# Substitutions in a minibinder for a WH2 domain-containing protein

The target, a WH2 domain-containing protein: MALPILSAEARAGALQQAVAVRKERADLLADIKDGKVSLRDVLGREDPVVARIRVRRLLEALPRIGKIRAGQILREFGISETRRVQGLGTRQRERLLALFPAQE

The starting minibinder: MTRLEYLEELLDRYAPDSSEAQDLKEELRIAKRKLSGKPALFEQVLVFIIGDLFEEVEKIKGMSEEKRKEKMDQFAETRTNFVYIIIKRYQ

Folding the sequences together gives this model.
């Protein structure tokens, strides 16, 4: 029998972080909808809260963007329905930011 | 049947039509690739998630269908985050 690689403390800590990430992600998406956080701010992050967000979900959180418009943007920019923020290429990021210019 | 295939079948059984469960399956397949140099760790992660799944299923057993779906979706999302965190720490 091999010794456990993941200790009980390491497992519990990772699970606690996983729960916190879920709450932080929900709060972030709400802040985007309220206009408190820009698309540029989100796309500049690489942490677990942002990295795994589906681009569709991110677009749907933007003010005035519903499910139909989000789908149209994904198709127009060649971004798959399952694409996550971490998987966006440089050109795709530039096109998205150009469509949603930063507030002053 | 591998332990990953078993967990995927359990997710299909207990979280049918859940996009969150599909996300977890995807993340587990990424973990299999990213942790290929640490197969014992990957197997340990699978064992933990399977055990947690059975505990969750038992915990929600008396709830309405709507509430059980909500709980299973939350479970799958949290375990997707857990798998992602393990990948980043140990790959």
């Amino acid at each position: 029998m091999a010794l456990p690689i993941l200790s009980a403390e390491a497992r519990a800590g990772a699970l606690q972080q996983a729960v916190a990430v879920r709450k932080e992600r929900a709060d972030l998406l709400a802040d985007i909808k309220d206009g408190k956080v820009s698309l540029r701010d989100v796309l500049g992050r690489e942490d677990p809260v942002v990295a795994r967000i589906r681009v569709r979900r991110l677009l749907e959180a933007l003010p005035r963007i519903g499910k139909i418009r989000a789908g149209q943007i994904l198709r127009e920019f060649g971004i798959s329905e399952t694409r996550r923020v971490q998987g966006l290429g440089t050109r795709q990021r530039e096109r998205l930011l150009a469509l949603f210019p930063a507030q002053e | 049947m591998t332990r990953l295939e078993y967990l995927e079948e359990l997710l299909d059984r207990y979280a049918p039509d859940s996009s969150e469960a599909q996300d977890l399956k995807e993340e587990l397949r990424i973990a299999k690739r990213k942790l290929s140099g640490k197969p014992a760790l990957f197997e340990q992660v699978l064992v933990f998630i399977i055990g947690d799944l059975f505990e969750e299923v038992e915990k929600i057993k008396g709830m309405s269908e709507e509430k059980r779906k909500e709980k299973m979706d939350q479970f799958a999302e949290t375990r997707t985050n857990f798998v992602y965190i393990i990948i980043k720490r140990y790959q």

All structures and outcomes here were computed predictions of the interface, not laboratory measurements.

## Helices 3 and 4 against the target's N-terminal region

The first variant changed Glu77 to Leu in binder helix 4. The glutamate lay against target Arg22 and formed salt bridges with Arg22, Arg25 and Arg57. The substitution yielded a binder predicted to match the starting design, which remained the reference. Leucine kept only the contact with Arg22, suggesting that these bridges added little net stability.

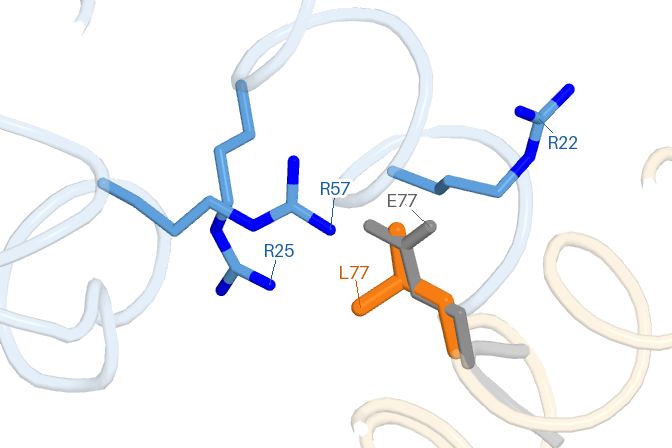
Glu77 to Leu near target Arg22, Arg25 and Arg57, with the old side chain gray, the new one orange and target residues blue. The close-ups each come from a single predicted structure, whose polar contacts are dashed; a bond that most other predictions lack is treated as absent in the text.

Next came Gln44 to Arg, Phe48 to Met and Phe82 to His. In helix 3, Gln44 hydrogen-bonded to the backbone of target Ile5 and Leu6, and Phe48 touched Leu6 and Arg11. In helix 4, Phe82 covered target Arg11, Ala14 and Leu15. Prediction suggested that this variant might well bind far less tightly, and it was dropped. No reliable pose emerged, so no single substitution could be blamed.

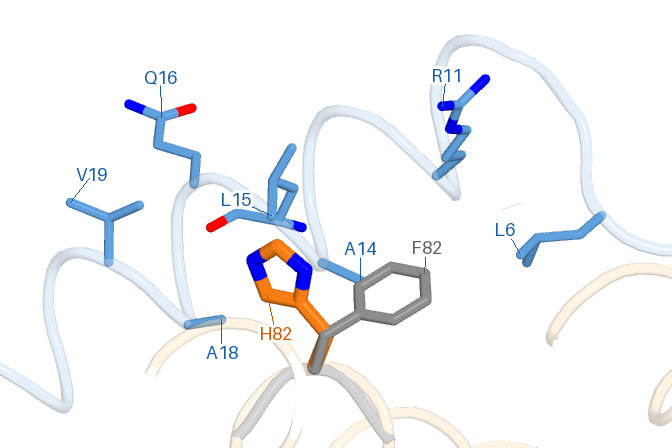
Phe82 to His, laid onto the earlier design's pose, near target Arg11, Ala14 and Leu15.

Glu77 to Lys reversed the charge facing target Arg22, Arg25 and Arg57. The variant showed poorer predicted binding and was discarded. Lysine, like leucine, touched Arg22 without salt bridges. Since leucine was tolerated, repulsion from the arginines was the likely cost.

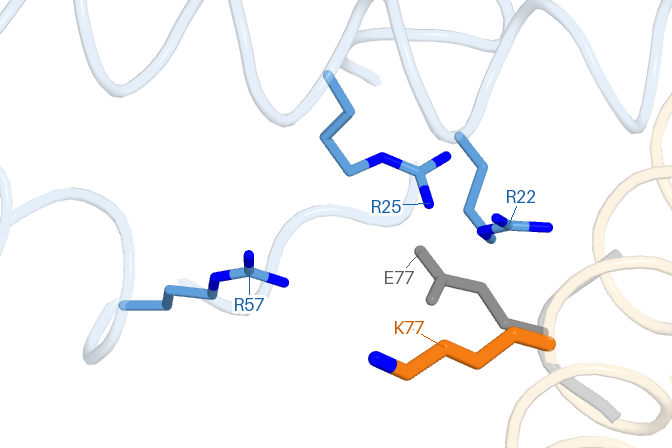
Glu77 to Lys beside target Arg22, Arg25 and Arg57.

Thr78 to Asp altered a helix 4 residue resting on target Ala18 and Val19. Affinity was expected to increase, and this variant became the reference. Asp78 touched Val19 and took over the salt bridge to Arg22 from binder Glu77. An additional carboxylate probably suited this arginine-rich surface.

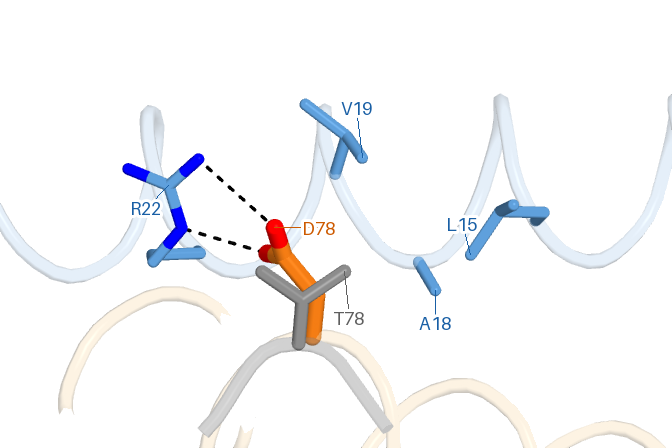
Thr78 to Asp beside target Ala18, Val19 and Arg22.

## The target's arginine patches

One variant combined Asp23 to Thr, Ala40 to Val and Glu77 to Asp. Asp23, in helix 2, bridged to target Arg54 and Arg84, Ala40 grazed Ile5, and Glu77 bridged to Arg25 and Arg57. Together they yielded a far looser binder in the prediction and were rejected. Thr23 hydrogen-bonded to Arg54, Val40 made no lasting contact, and Asp77 scarcely reached Arg22 and Arg25. Losing salt bridges on both helices at once may have been responsible.

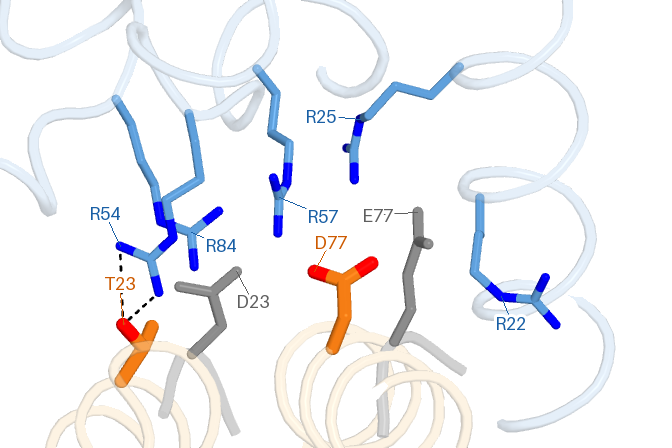
Asp23 to Thr and Glu77 to Asp among target Arg22, Arg25, Arg54, Arg57 and Arg84.

Glu77 to Trp again replaced the partner of target Arg25 and Arg57. Taken alone, it was predicted to bind far less tightly than the reference, so glutamate stayed. Tryptophan lay across target Val21, Arg22 and Arg25, while binder Asn81 lost its contact with Val21 and its hydrogen bond to the Ala18 backbone. The bulky ring probably crowded this neighbor.

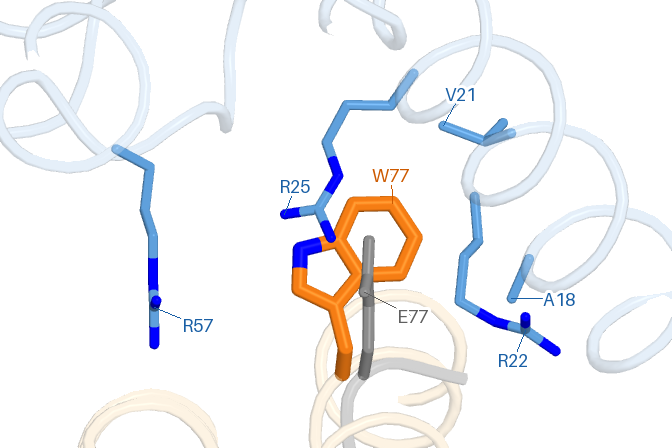
Glu77 to Trp near target Ala18, Val21, Arg22 and Arg25.

Glu27 to Ile removed a helix 2 acid that paired with target Arg52 and Arg84. The variant showed essentially unchanged modelled binding and was not kept. Isoleucine only brushed Arg52, so these salt bridges appeared dispensable.

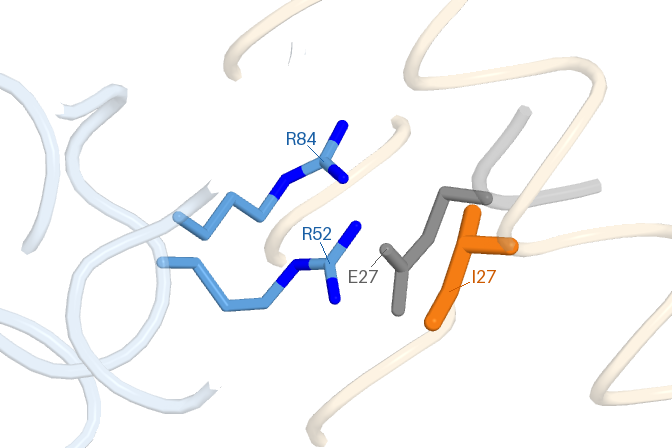
Glu27 to Ile beside target Arg52 and Arg84.

Glu27 to Met replaced the same partner of target Arg52 and Arg84. Affinity was expected to stay put, and the reference stood. Methionine rested against Arg52, a reminder that arginine offers a hydrocarbon stem as well as a charge.

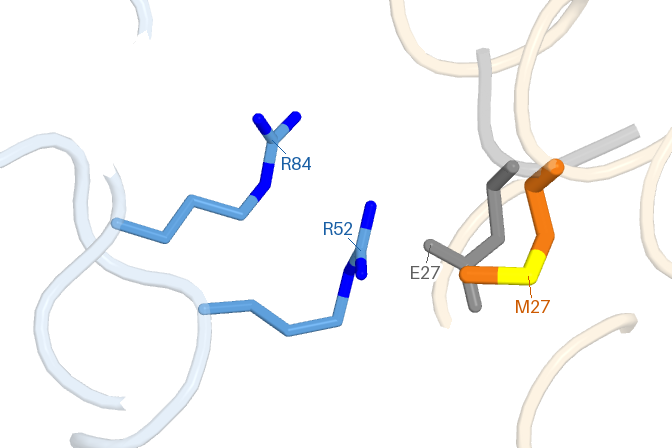
Glu27 to Met beside target Arg52 and Arg84.

## The target surface from Leu6 to Arg22

Phe82 to Tyr added a hydroxyl to the ring covering target Arg11, Ala14 and Leu15. This yielded a binder computed to be about equivalent to the reference, which was retained. Tyrosine covered the same residues, probably because the aromatic ring was preserved.

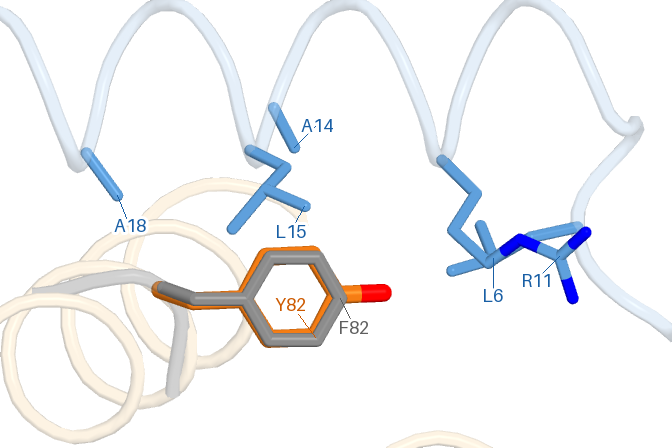
Phe82 to Tyr against target Arg11, Ala14 and Leu15.

Ile86 to Met changed a helix 4 contact with target Leu6. By prediction, this variant might well bind as tightly as the reference, and it was not adopted. Methionine also reached Leu6, suggesting that either hydrophobic shape served.

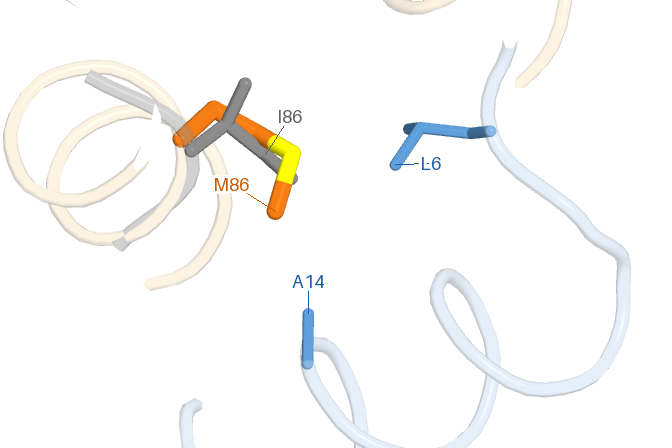
Ile86 to Met near target Leu6 and Ala14.

Gln44 to Ile, Gln74 to Asp and Asp78 to Trp came together. Gln44 held the target backbone at Ile5 and Leu6, Gln74 touched Arg22, and Asp78 bridged to that arginine. The variant showed much poorer predicted binding and was discarded. The binder adopted a different pose, with Ile44 lacking steady contact, Asp74 bridging to Arg22, and Trp78 lying on target Arg11, Ala14 and Leu15. Lost backbone bonds or competition for the site of binder Phe82 could have contributed.

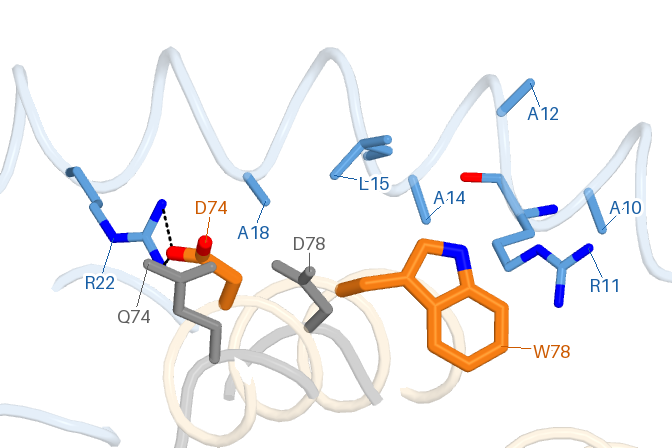
Asp78 to Trp and Gln74 to Asp, with the old binder laid onto the new pose, near target Arg11, Ala14, Leu15 and Arg22.

## Helices 2 and 4 across the basic surface

Another variant joined Ser19 to Glu, Glu27 to Met and Gln74 to Glu. Ser19, in helix 2, grazed target Arg54, Glu27 paired with Arg52 and Arg84, and Gln74 touched Arg22. Affinity was predicted to increase, and all three substitutions entered the reference. Glu19 formed salt bridges with target Arg54, Arg56 and Arg57, while Met27 and Glu74 lay against Arg52 and Arg22, respectively. The new bridges were a plausible reason, and Met27 alone had been neutral, but the effects of Glu19 and Glu74 were not separated.

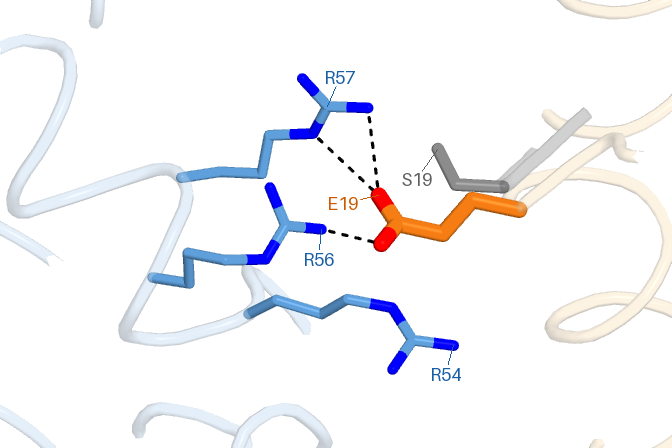
Ser19 to Glu among target Arg54, Arg56 and Arg57.

Asp78 to Ile, Arg79 to Met and Ile86 to Asp all fell in helix 4. Asp78 contacted target Val19 and Arg22, Arg79 touched Leu15, and Ile86 touched Leu6. The set yielded a looser binder in the model and was rejected. Ile78 kept its neighbors without the salt bridge, Met79 and Asp86 made only glancing contacts, and binder Gln44 and Phe48 stopped packing against Leu6. Placing a charge beside that leucine probably hurt, though the other substitutions may have shared the cost.

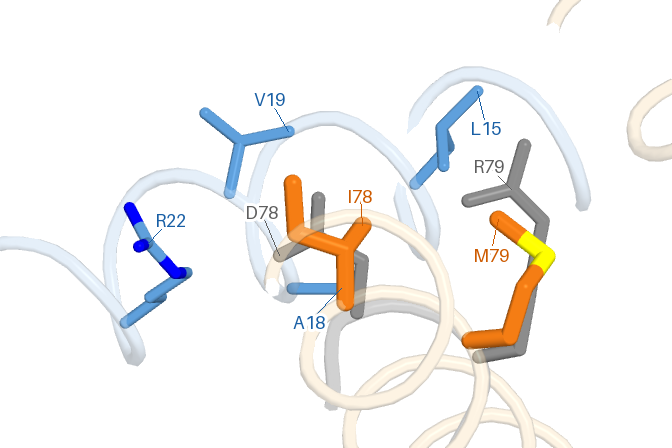
Asp78 to Ile and Arg79 to Met near target Leu15, Val19 and Arg22.

## The rim near target Arg52, Arg11 and Gln17

Ile30 to Glu changed a helix 2 residue with no persistent target contact. The variant was predicted to bind about as tightly as the reference, which stood. Glu30 only skimmed target Arg52, apparently too peripheral for a salt bridge.

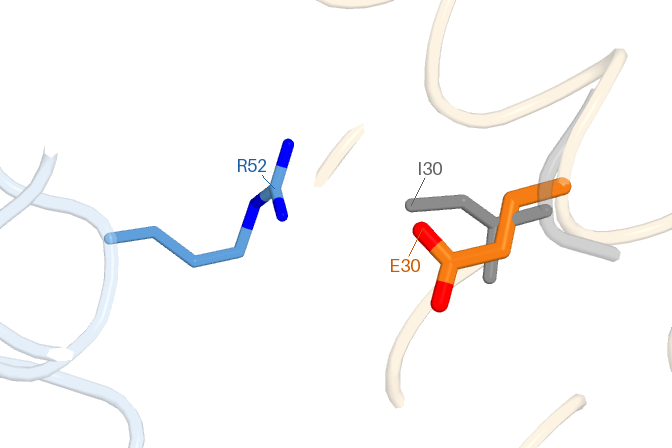
Ile30 to Glu near target Arg52.

Phe48 to Ile, Glu55 to Ala and Arg89 to Lys followed. Phe48 touched target Leu6 and Arg11, Glu55 had no steady partner, and Arg89, near the end of helix 4, touched Ala14 and hydrogen-bonded to Gln17. The variant showed about the same computed binding and was not kept. Ile48 retained only Arg11, and neither Ala55 nor Lys89 engaged the target. Binder Gln44 gained a backbone hydrogen bond to target Ile5, perhaps offsetting the losses.

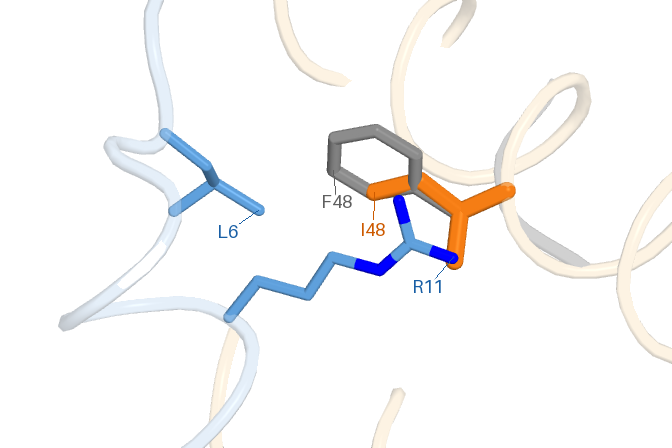
Phe48 to Ile beside target Leu6 and Arg11.

Arg89 to Lys was also combined with Tyr6 to Glu in binder helix 1 and Phe54 to Leu in helix 3. Of the old residues, only Arg89 held the target, at Ala14 and Gln17. Affinity was expected to hold level, and the reference remained. None of the new residues made lasting contact, suggesting that the hydrogen bond to Gln17 mattered little.

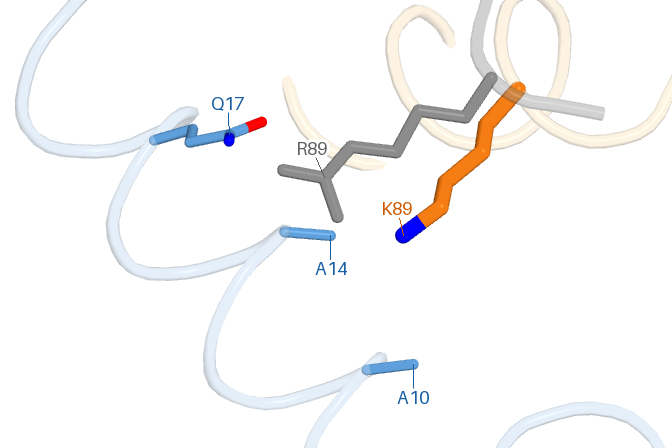
Arg89 to Lys near target Ala10, Ala14 and Gln17.

Phe54 to Lys and Ala76 to Val, at binder positions without steady target contacts, accompanied Arg89 to Gln, which replaced the partner of target Ala14 and Gln17. They yielded a binder predicted to be roughly equivalent to the reference and were not adopted. Lys54 and Val76 stayed unengaged and Gln89 just reached Gln17, again implying a tolerant rim.

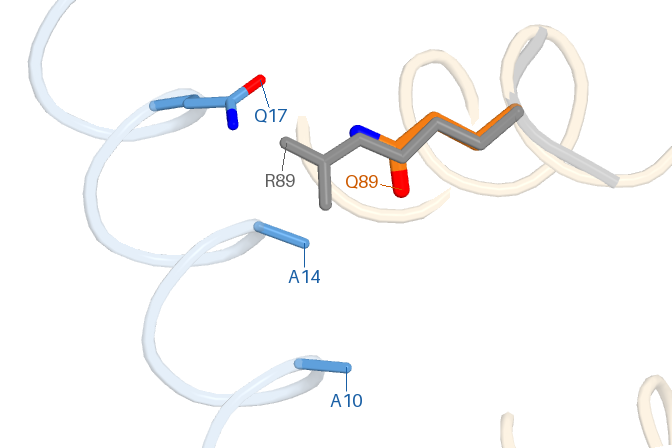
Arg89 to Gln near target Ala10, Ala14 and Gln17.

## The whole interface

The best design carried Ser19 to Glu, Glu27 to Met, Gln74 to Glu and Thr78 to Asp. It was predicted to bind better than the starting design, with a confidently modelled interface.

Its sequence: MTRLEYLEELLDRYAPDSEEAQDLKEMLRIAKRKLSGKPALFEQVLVFIIGDLFEEVEKIKGMSEEKRKEKMDEFAEDRTNFVYIIIKRYQ

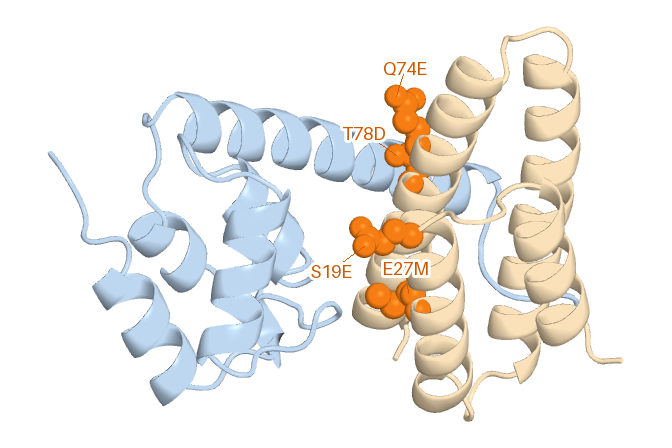
The final complex, with the target pale blue, the binder pale orange and side chains differing from the start as orange spheres.

The predictions favored acidic side chains within reach of the target's arginines. Binder Asp78, facing target Arg22, was the only gain isolated by a single substitution. Glu19, facing Arg54, Arg56 and Arg57, belonged to a favorable combination, while binder Asp23 and Glu26 supplied further salt bridges. Not every bridge mattered, since binder positions 27 and 77 each accepted a medium-sized hydrophobic residue.

The favored designs also kept a largely nonpolar contact surface, with an aromatic ring at binder position 82 over target Ala14 and Leu15, and hydrophobic residues at 48 and 86 near target Arg11 and Leu6. Binder Tyr84, Ile85 and Tyr90 added contacts but were never varied. The amides of binder Gln44 and Asn81 held the target backbone, whereas position 89 was permissive.

The predictions argued against a positive charge or a bulky ring at binder position 77. They also disfavored combinations that removed salt bridges from both helices, replaced Gln44 along with other contact residues, or included an acid beside target Leu6.